Biochemist: A helix-borne phenylalanine stands out at this site on a bacterial DUF952 domain-containing protein. We begin with a 63-residue minibinder.

Target: MIYHITTGSAWEQAQQSGHYTADSLATEGFIHCSARHQVETVANSFYRDVDDLIVLCIDDNKLTSELKWEDPAHPTPDSPTRPSDDDLFPHVYGIINLDAVKDRVALLRTESGDYALSPDTP

Starting binder: MSERVEERMRRAVPYFRRQFERAGVDVSSPEGRERLFRYIAGFLLPDEVDEEEAYRFFLELLQ

Predicted structure:
């Protein structure tokens, strides 16, 4: 399971067009996704005050586009440290087919105003 | 106001900067700076964040 943070309006647009895309596909060649343990950090770093925020839960076995787990820094074997698996982000190199989206979840607001993912999220 | 963009950049930049530096990327170089910002910018919502304003805060945070 991989996760993609987006807006309700972007998801509605995808349902009308028949597939999900994001601007990063044109600019970087892939759509940014997250592992479960990365969702809260990304949400609170980039989207804290976004009112229409949702998380797409994506079955990576159903993706039609190539999925790569990559370190954003693209370290070489000569790099000072070896990346851990926790540093890898899932990048989808193409559109996300809608039948790969198994669920949509809202993020919970804590008393501090930070987003938290429900413990029940797959 | 630009306070929301500044706050978002203040949260995002140190996290990814640390990962890039561990990988041996010199984020003070023009090439390293461009790679780091381009990755961060891929998360930004274009309707919510002006990329030029985000880049300005990004440069300030690297100092």
């Amino acid at each position: 399971m991989i996760y993609h943070i987006t807006t309700g309006s972007a998801w509605e647009q995808a349902q009308q067009s028949g597939h999900y895309t994001a601007d990063s596909l044109a600019t970087e060649g892939f759509i940014h996704c997250s592992a479960r343990h990365q969702v809260e950090t990304v949400a609170n770093s980039f989207y804290r005050d976004v009112d229409d925020l949702i998380v797409l839960c994506i079955d990576d076995n159903k993706l039609t586009s190539e999925l790569k787990w990559e370190d954003p820094a693209h370290p070489t074997p000569d790099s000072p440290t070896r990346p851990s698996d926790d540093d890898l982000f899932p990048h989808v190199y193409g559109i996300i087919n809608l039948d790969a989206v198994k669920d949509r979840v809202a993020l919970l607001r804590t008393e501090s105003g930070d987003y938290a993912l429900s413990p029940d999220t797959p | 106001m630009s306070e929301r963009v500044e706050e978002r950049m203040r949260r995002a930049v140190p996290y990814f900067r640390r990962q890039f530096e561990r990988a041996g990327v010199d984020v003070s170089s023009p090439e390293g700076r461009e790679r780091l910002f381009r990755y961060i910018a891929g998360f930004l919502l274009p309707d919510e964040v002006d990329e030029e304003e985000a880049y300005r805060f990004f440069l300030e945070l690297l100092q």

Structural biologist: That is the target's Phe46, which both binder helices touch. All structures and binding effects here are computed, not measured. Each candidate carries replacements in the binder and is compared with the baseline, the best design so far.

Biochemist: Does p.Phe20Met leave predicted affinity intact?

Structural biologist: No, it drops. Phe20, in helix 1, rests against the target's Pro72 and Ala73, and methionine yields no reliable pose. A flat ring probably suits proline better than a flexible chain.

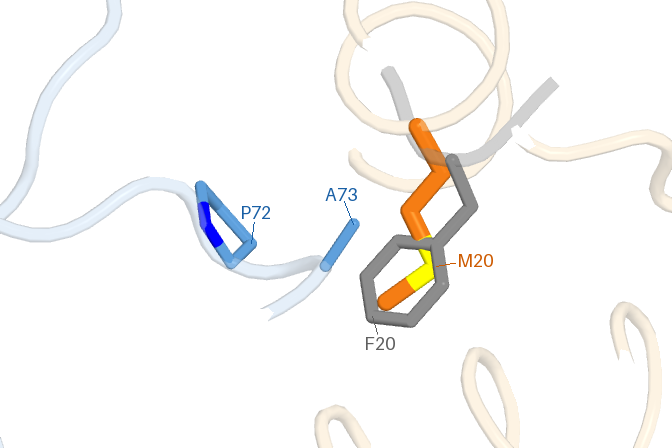
p.Phe20Met beside target Pro72 and Ala73, with the old side chain gray, the new orange and target residues blue. Here and below, any dashes link polar atoms that lie close in one sampled model; the text follows the consensus of the predictions, so the two can differ.

Biochemist: With p.Arg4Tyr and p.Arg35Leu, should we expect improvement?

Structural biologist: No, expect a decline. Arg4 lies against target Asp49, and Arg35, in helix 2, hydrogen-bonds to target Ala73's backbone. Placement becomes uncertain, and either lost arginine could be responsible.

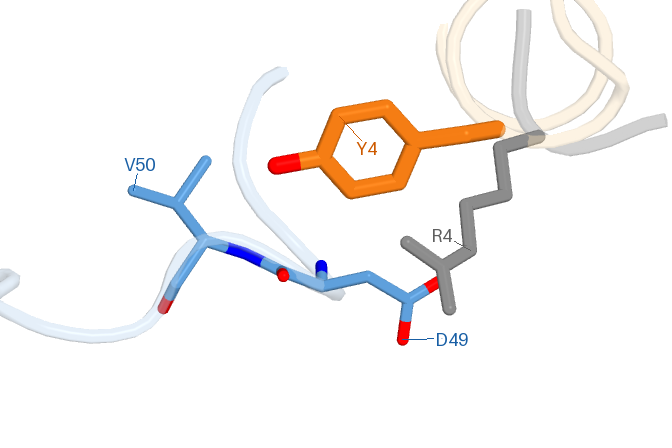
p.Arg4Tyr near target Asp49 and Val50.

Biochemist: Describe the predicted effect of p.Gln19Ile with p.Phe43Tyr.

Structural biologist: Predicted affinity rises, and both enter the baseline. Ile19 trades glutamine's hydrogen bonds to target Asp71 and Asp87 for added packing on target Phe89. Tyr43, in helix 2, keeps the old ring's contacts with target His32, Val42 and Phe46. Extra nonpolar burial may help, but neither replacement can be credited alone.

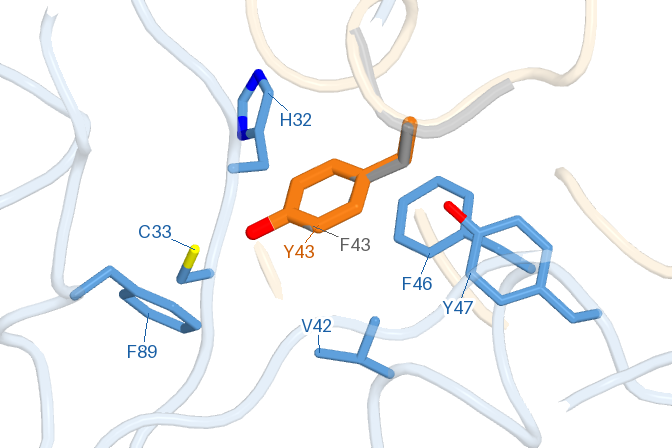
p.Phe43Tyr among target His32, Val42, Phe46 and Tyr47.

Biochemist: Is the p.Tyr43Leu candidate predicted to bind less well than the baseline?

Structural biologist: Yes, much weaker binding is predicted, with no dependable pose. Leucine presumably cannot fill the space the ring occupies.

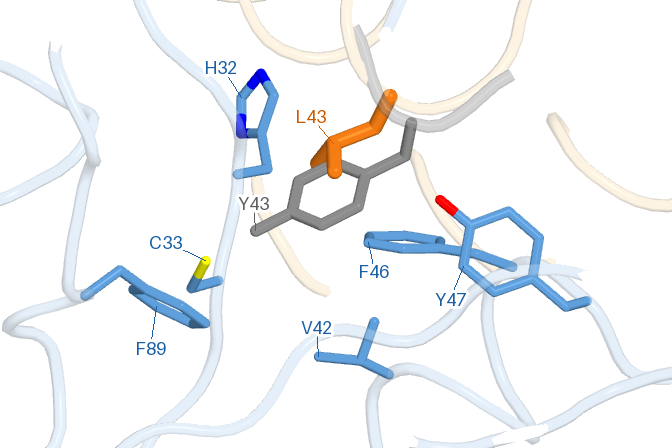
p.Tyr43Leu among target His32, Val42 and Phe46.

Biochemist: Does modelled affinity survive p.Tyr39Trp?

Structural biologist: No, it drops. Tyr39, in helix 2, touches target Phe30, His32, Pro72 and His91, hydrogen-bonding to the last. Tryptophan reaches target Phe89 but loses that bond and the Phe30 and His32 contacts, suggesting tyrosine's size and hydroxyl fit better.

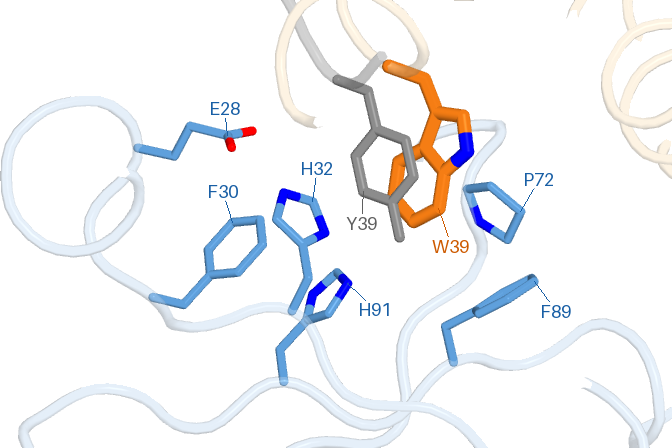
p.Tyr39Trp near target Phe30, His32, Pro72 and His91.

Biochemist: If we introduced p.Pro46Ala, should the binder improve?

Structural biologist: No, expect no meaningful change, so proline stays. This loop residue leans on target Asp23, which alanine only grazes. That contact seems to matter little.

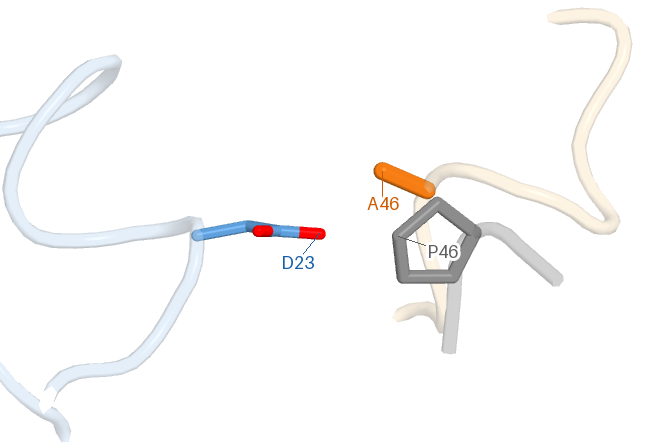
p.Pro46Ala beside target Asp23.

Biochemist: How does predicted affinity respond to p.Arg11Glu with p.Ala12Ile?

Structural biologist: It falls. In helix 1, Glu11 turns a like-charge encounter with target Arg48 into a salt bridge, while Ile12 adds target Ser45 to its Phe46 contact. However, binder Ile19 loses target Phe89. Perhaps the bulkier residue 12 shifts the helix, though the two effects are inseparable.

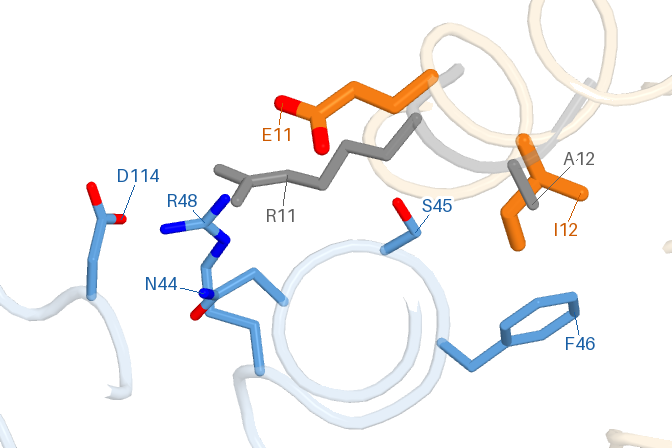
p.Arg11Glu and p.Ala12Ile near target Ser45, Phe46 and Arg48.

Biochemist: Would one anticipate lower predicted affinity from p.Phe16Trp with p.Ala23Ile?

Structural biologist: Yes, far lower in the predictions. Phe16 nestles among target Phe46, Pro72 and Phe89, and Ala23 meets target Pro75. Enlarging both leaves the docking unresolved, possibly through crowding at either place.

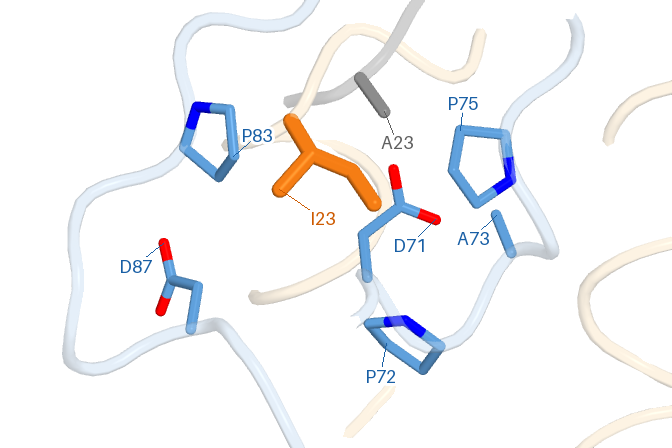
p.Ala23Ile near target Ala73 and Pro75.

Biochemist: Does p.Tyr15Asn preserve predicted affinity?

Structural biologist: No, it drops. Tyr15, in helix 1, contacts target Thr41 and Phe89. Asparagine keeps Thr41 and hydrogen-bonds to target Ser45, but loses Phe89, while binder Phe16 and Ile19 lose target Pro72. The new bond apparently fails to compensate.

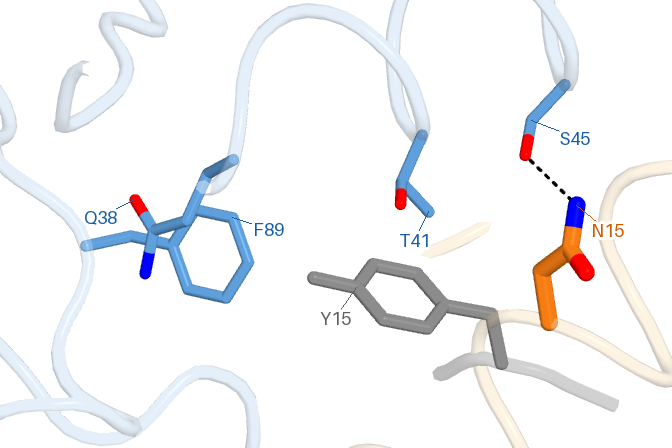
p.Tyr15Asn near target Thr41, Ser45 and Phe89.

Biochemist: Should we expect improvement from p.Leu45Asp?

Structural biologist: Yes, improvement is expected, and Asp45 joins the baseline. This loop position gives up packing on target Tyr47 and Val50 and puts a negative charge near target Asp23. Other contacts vanish too, so the contacts don't explain the gain.

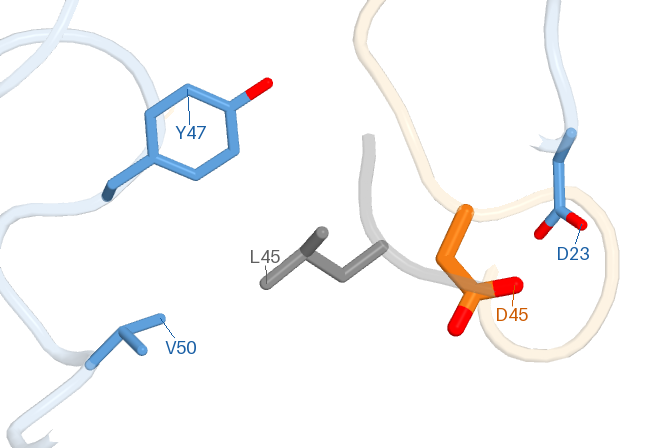
p.Leu45Asp near target Asp23, Tyr47 and Val50.

Biochemist: Describe the change in predicted affinity from p.Tyr15Pro.

Structural biologist: It rises, and Pro15 is carried forward. Like asparagine, proline keeps target Thr41 and loses Phe89, so that ring contact appears dispensable. A compact nonpolar residue or a changed helix shape may help, but the contacts can't say.

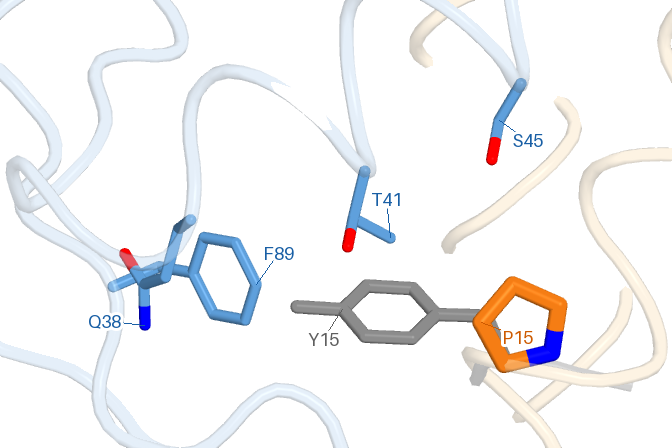
p.Tyr15Pro near target Thr41, Ser45 and Phe89.

Biochemist: Is weaker binding predicted for p.Pro15Trp with p.Arg22Leu?

Structural biologist: Yes, a large loss is predicted, and the model finds no convincing placement. Tryptophan adds bulk by target Thr41, while leucine cannot make Arg22's salt bridge from helix 1 to target Asp87. Either could hurt.

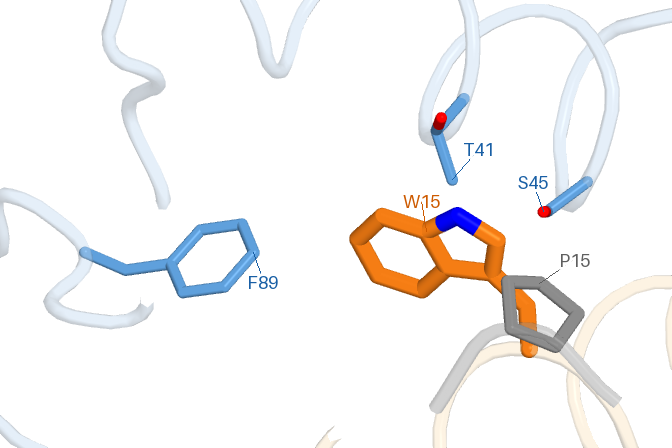
p.Pro15Trp, laid onto the earlier design's pose, near target Thr41, Ser45 and Phe89.

Biochemist: Does p.Arg22Asn leave computed affinity intact?

Structural biologist: No, it drops sharply. Short, neutral asparagine makes no lasting contact with the target. As a lone replacement, it suggests that arginine's reach and charge toward target Asp87 matter.

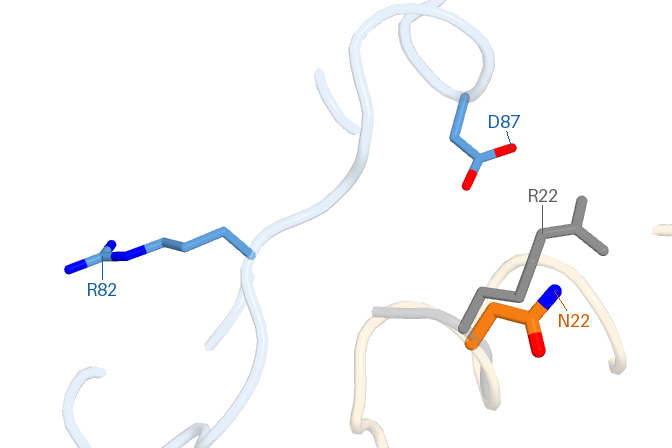
p.Arg22Asn near target Arg82 and Asp87.

Biochemist: If we introduced p.Arg22Tyr and p.Tyr43Trp, should we expect improvement?

Structural biologist: No, expect a steep decline. Tyr22 merely brushes target Arg82, Pro83 and Asp87, without the salt bridge. Trp43 adds packing on target Tyr47, but binder Tyr39 loses packing on target His91. The missing bridge might suffice, so tryptophan's share is unclear.

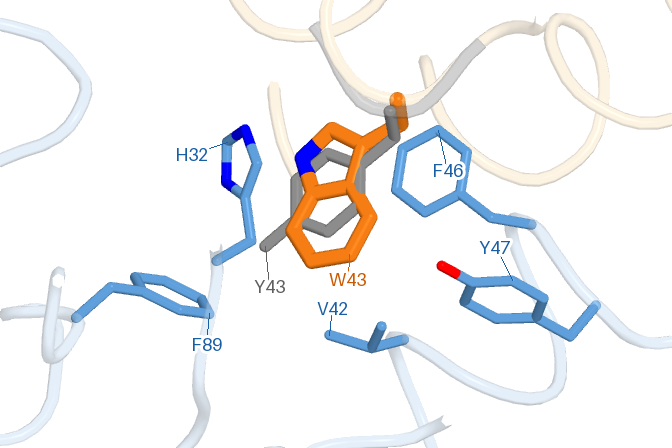
p.Tyr43Trp among target His32, Val42, Phe46 and Tyr47.

Biochemist: What happens to predicted affinity with p.Arg11Leu and p.Pro46Ser?

Structural biologist: It falls a long way. Leu11 still touches target Ser45 and Arg48, without the like charge. Ser46 only skims target Asp23 and Thr27, the latter being proline's partner in this baseline. These modest changes don't account for so large a loss.

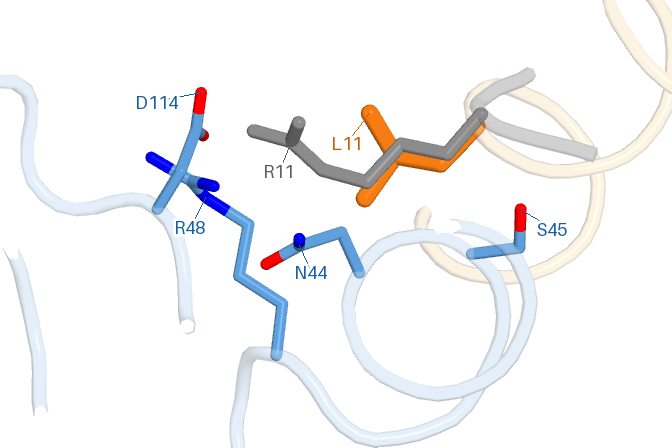
p.Arg11Leu near target Ser45 and Arg48.

Biochemist: Would p.Arg35Tyr with p.Tyr43Ala be expected to bind less well than the baseline?

Structural biologist: Yes, far weaker binding is predicted, with no trustworthy pose. The pair removes the arginine bonded to target Ala73 and the ring against target Phe46. That fits the leucine result at 43, though both replacements may contribute.

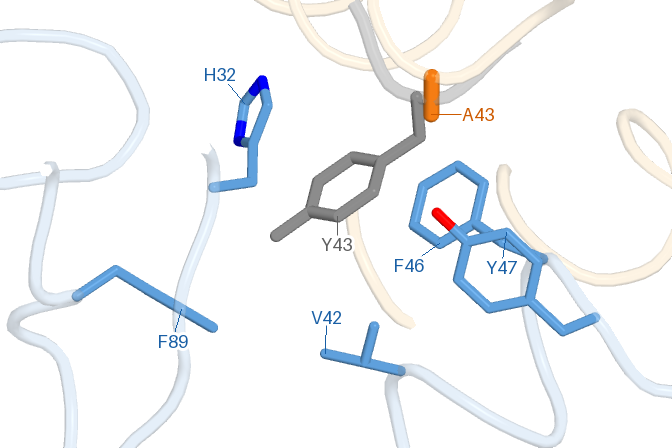
p.Tyr43Ala among target His32, Val42 and Phe46.

Biochemist: Does predicted affinity hold with p.Gly42Phe?

Structural biologist: No, it drops heavily. Gly42, in helix 2, sits just off target Ser24, Glu28 and His32. Phenylalanine presses against Glu28 and His32, and binder Tyr43 gains target Tyr47, but binder Tyr39 loses target His32 and His91, hydrogen bond included. The added ring probably displaces it.

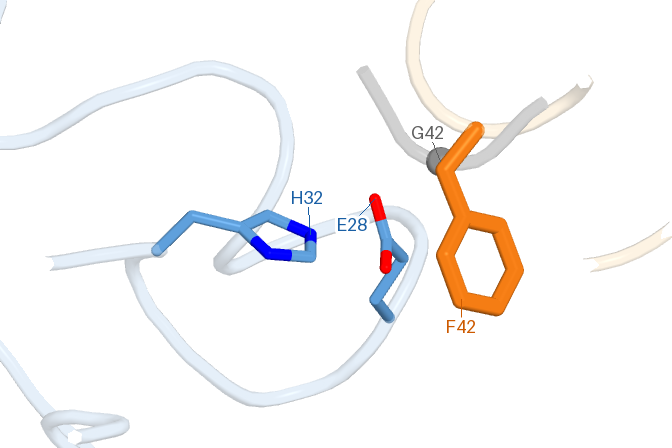
p.Gly42Phe beside target Glu28 and His32.

Biochemist: Which design comes out best?

Structural biologist: The one carrying p.Tyr15Pro, p.Gln19Ile, p.Phe43Tyr and p.Leu45Asp. It is predicted to bind far better than the start, with a confidently modelled interface.

Its sequence: MSERVEERMRRAVPPFRRIFERAGVDVSSPEGRERLFRYIAGYLDPDEVDEEEAYRFFLELLQ

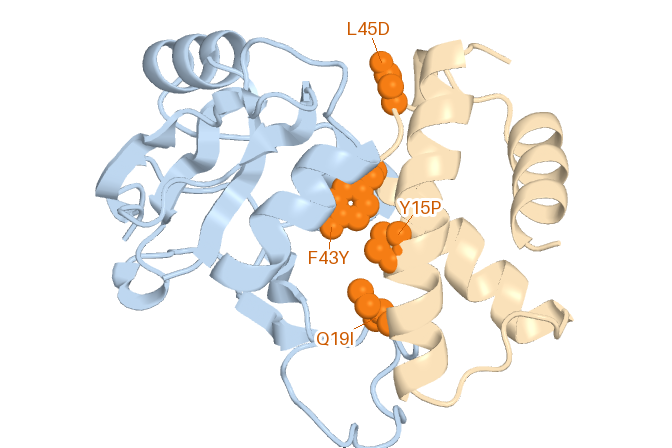
The whole final complex, with the target pale blue, the binder pale orange and side chains differing from the start as orange spheres.

Biochemist: So what does this target want from a binder?

Structural biologist: The predictions favor a nonpolar patch around the target's Phe46, supplied by binder Ala12, Phe16, Ile40 and an aromatic ring at 43, with Ile19 against target Phe89. They also favor phenylalanine at binder 20 against target Pro72, tyrosine at 39 bonded to target His91, and arginine at 22 paired with target Asp87. Binder Pro15 and Asp45 help for unclear reasons, and the arginines at 4, 11 and 35 seem worth keeping, though none is replaced alone. The predictions argue against bulk at binder 42, tryptophan at 39, leucine at 43 and neutral side chains at 22, and against trusting a new contact that comes at its neighbors' expense.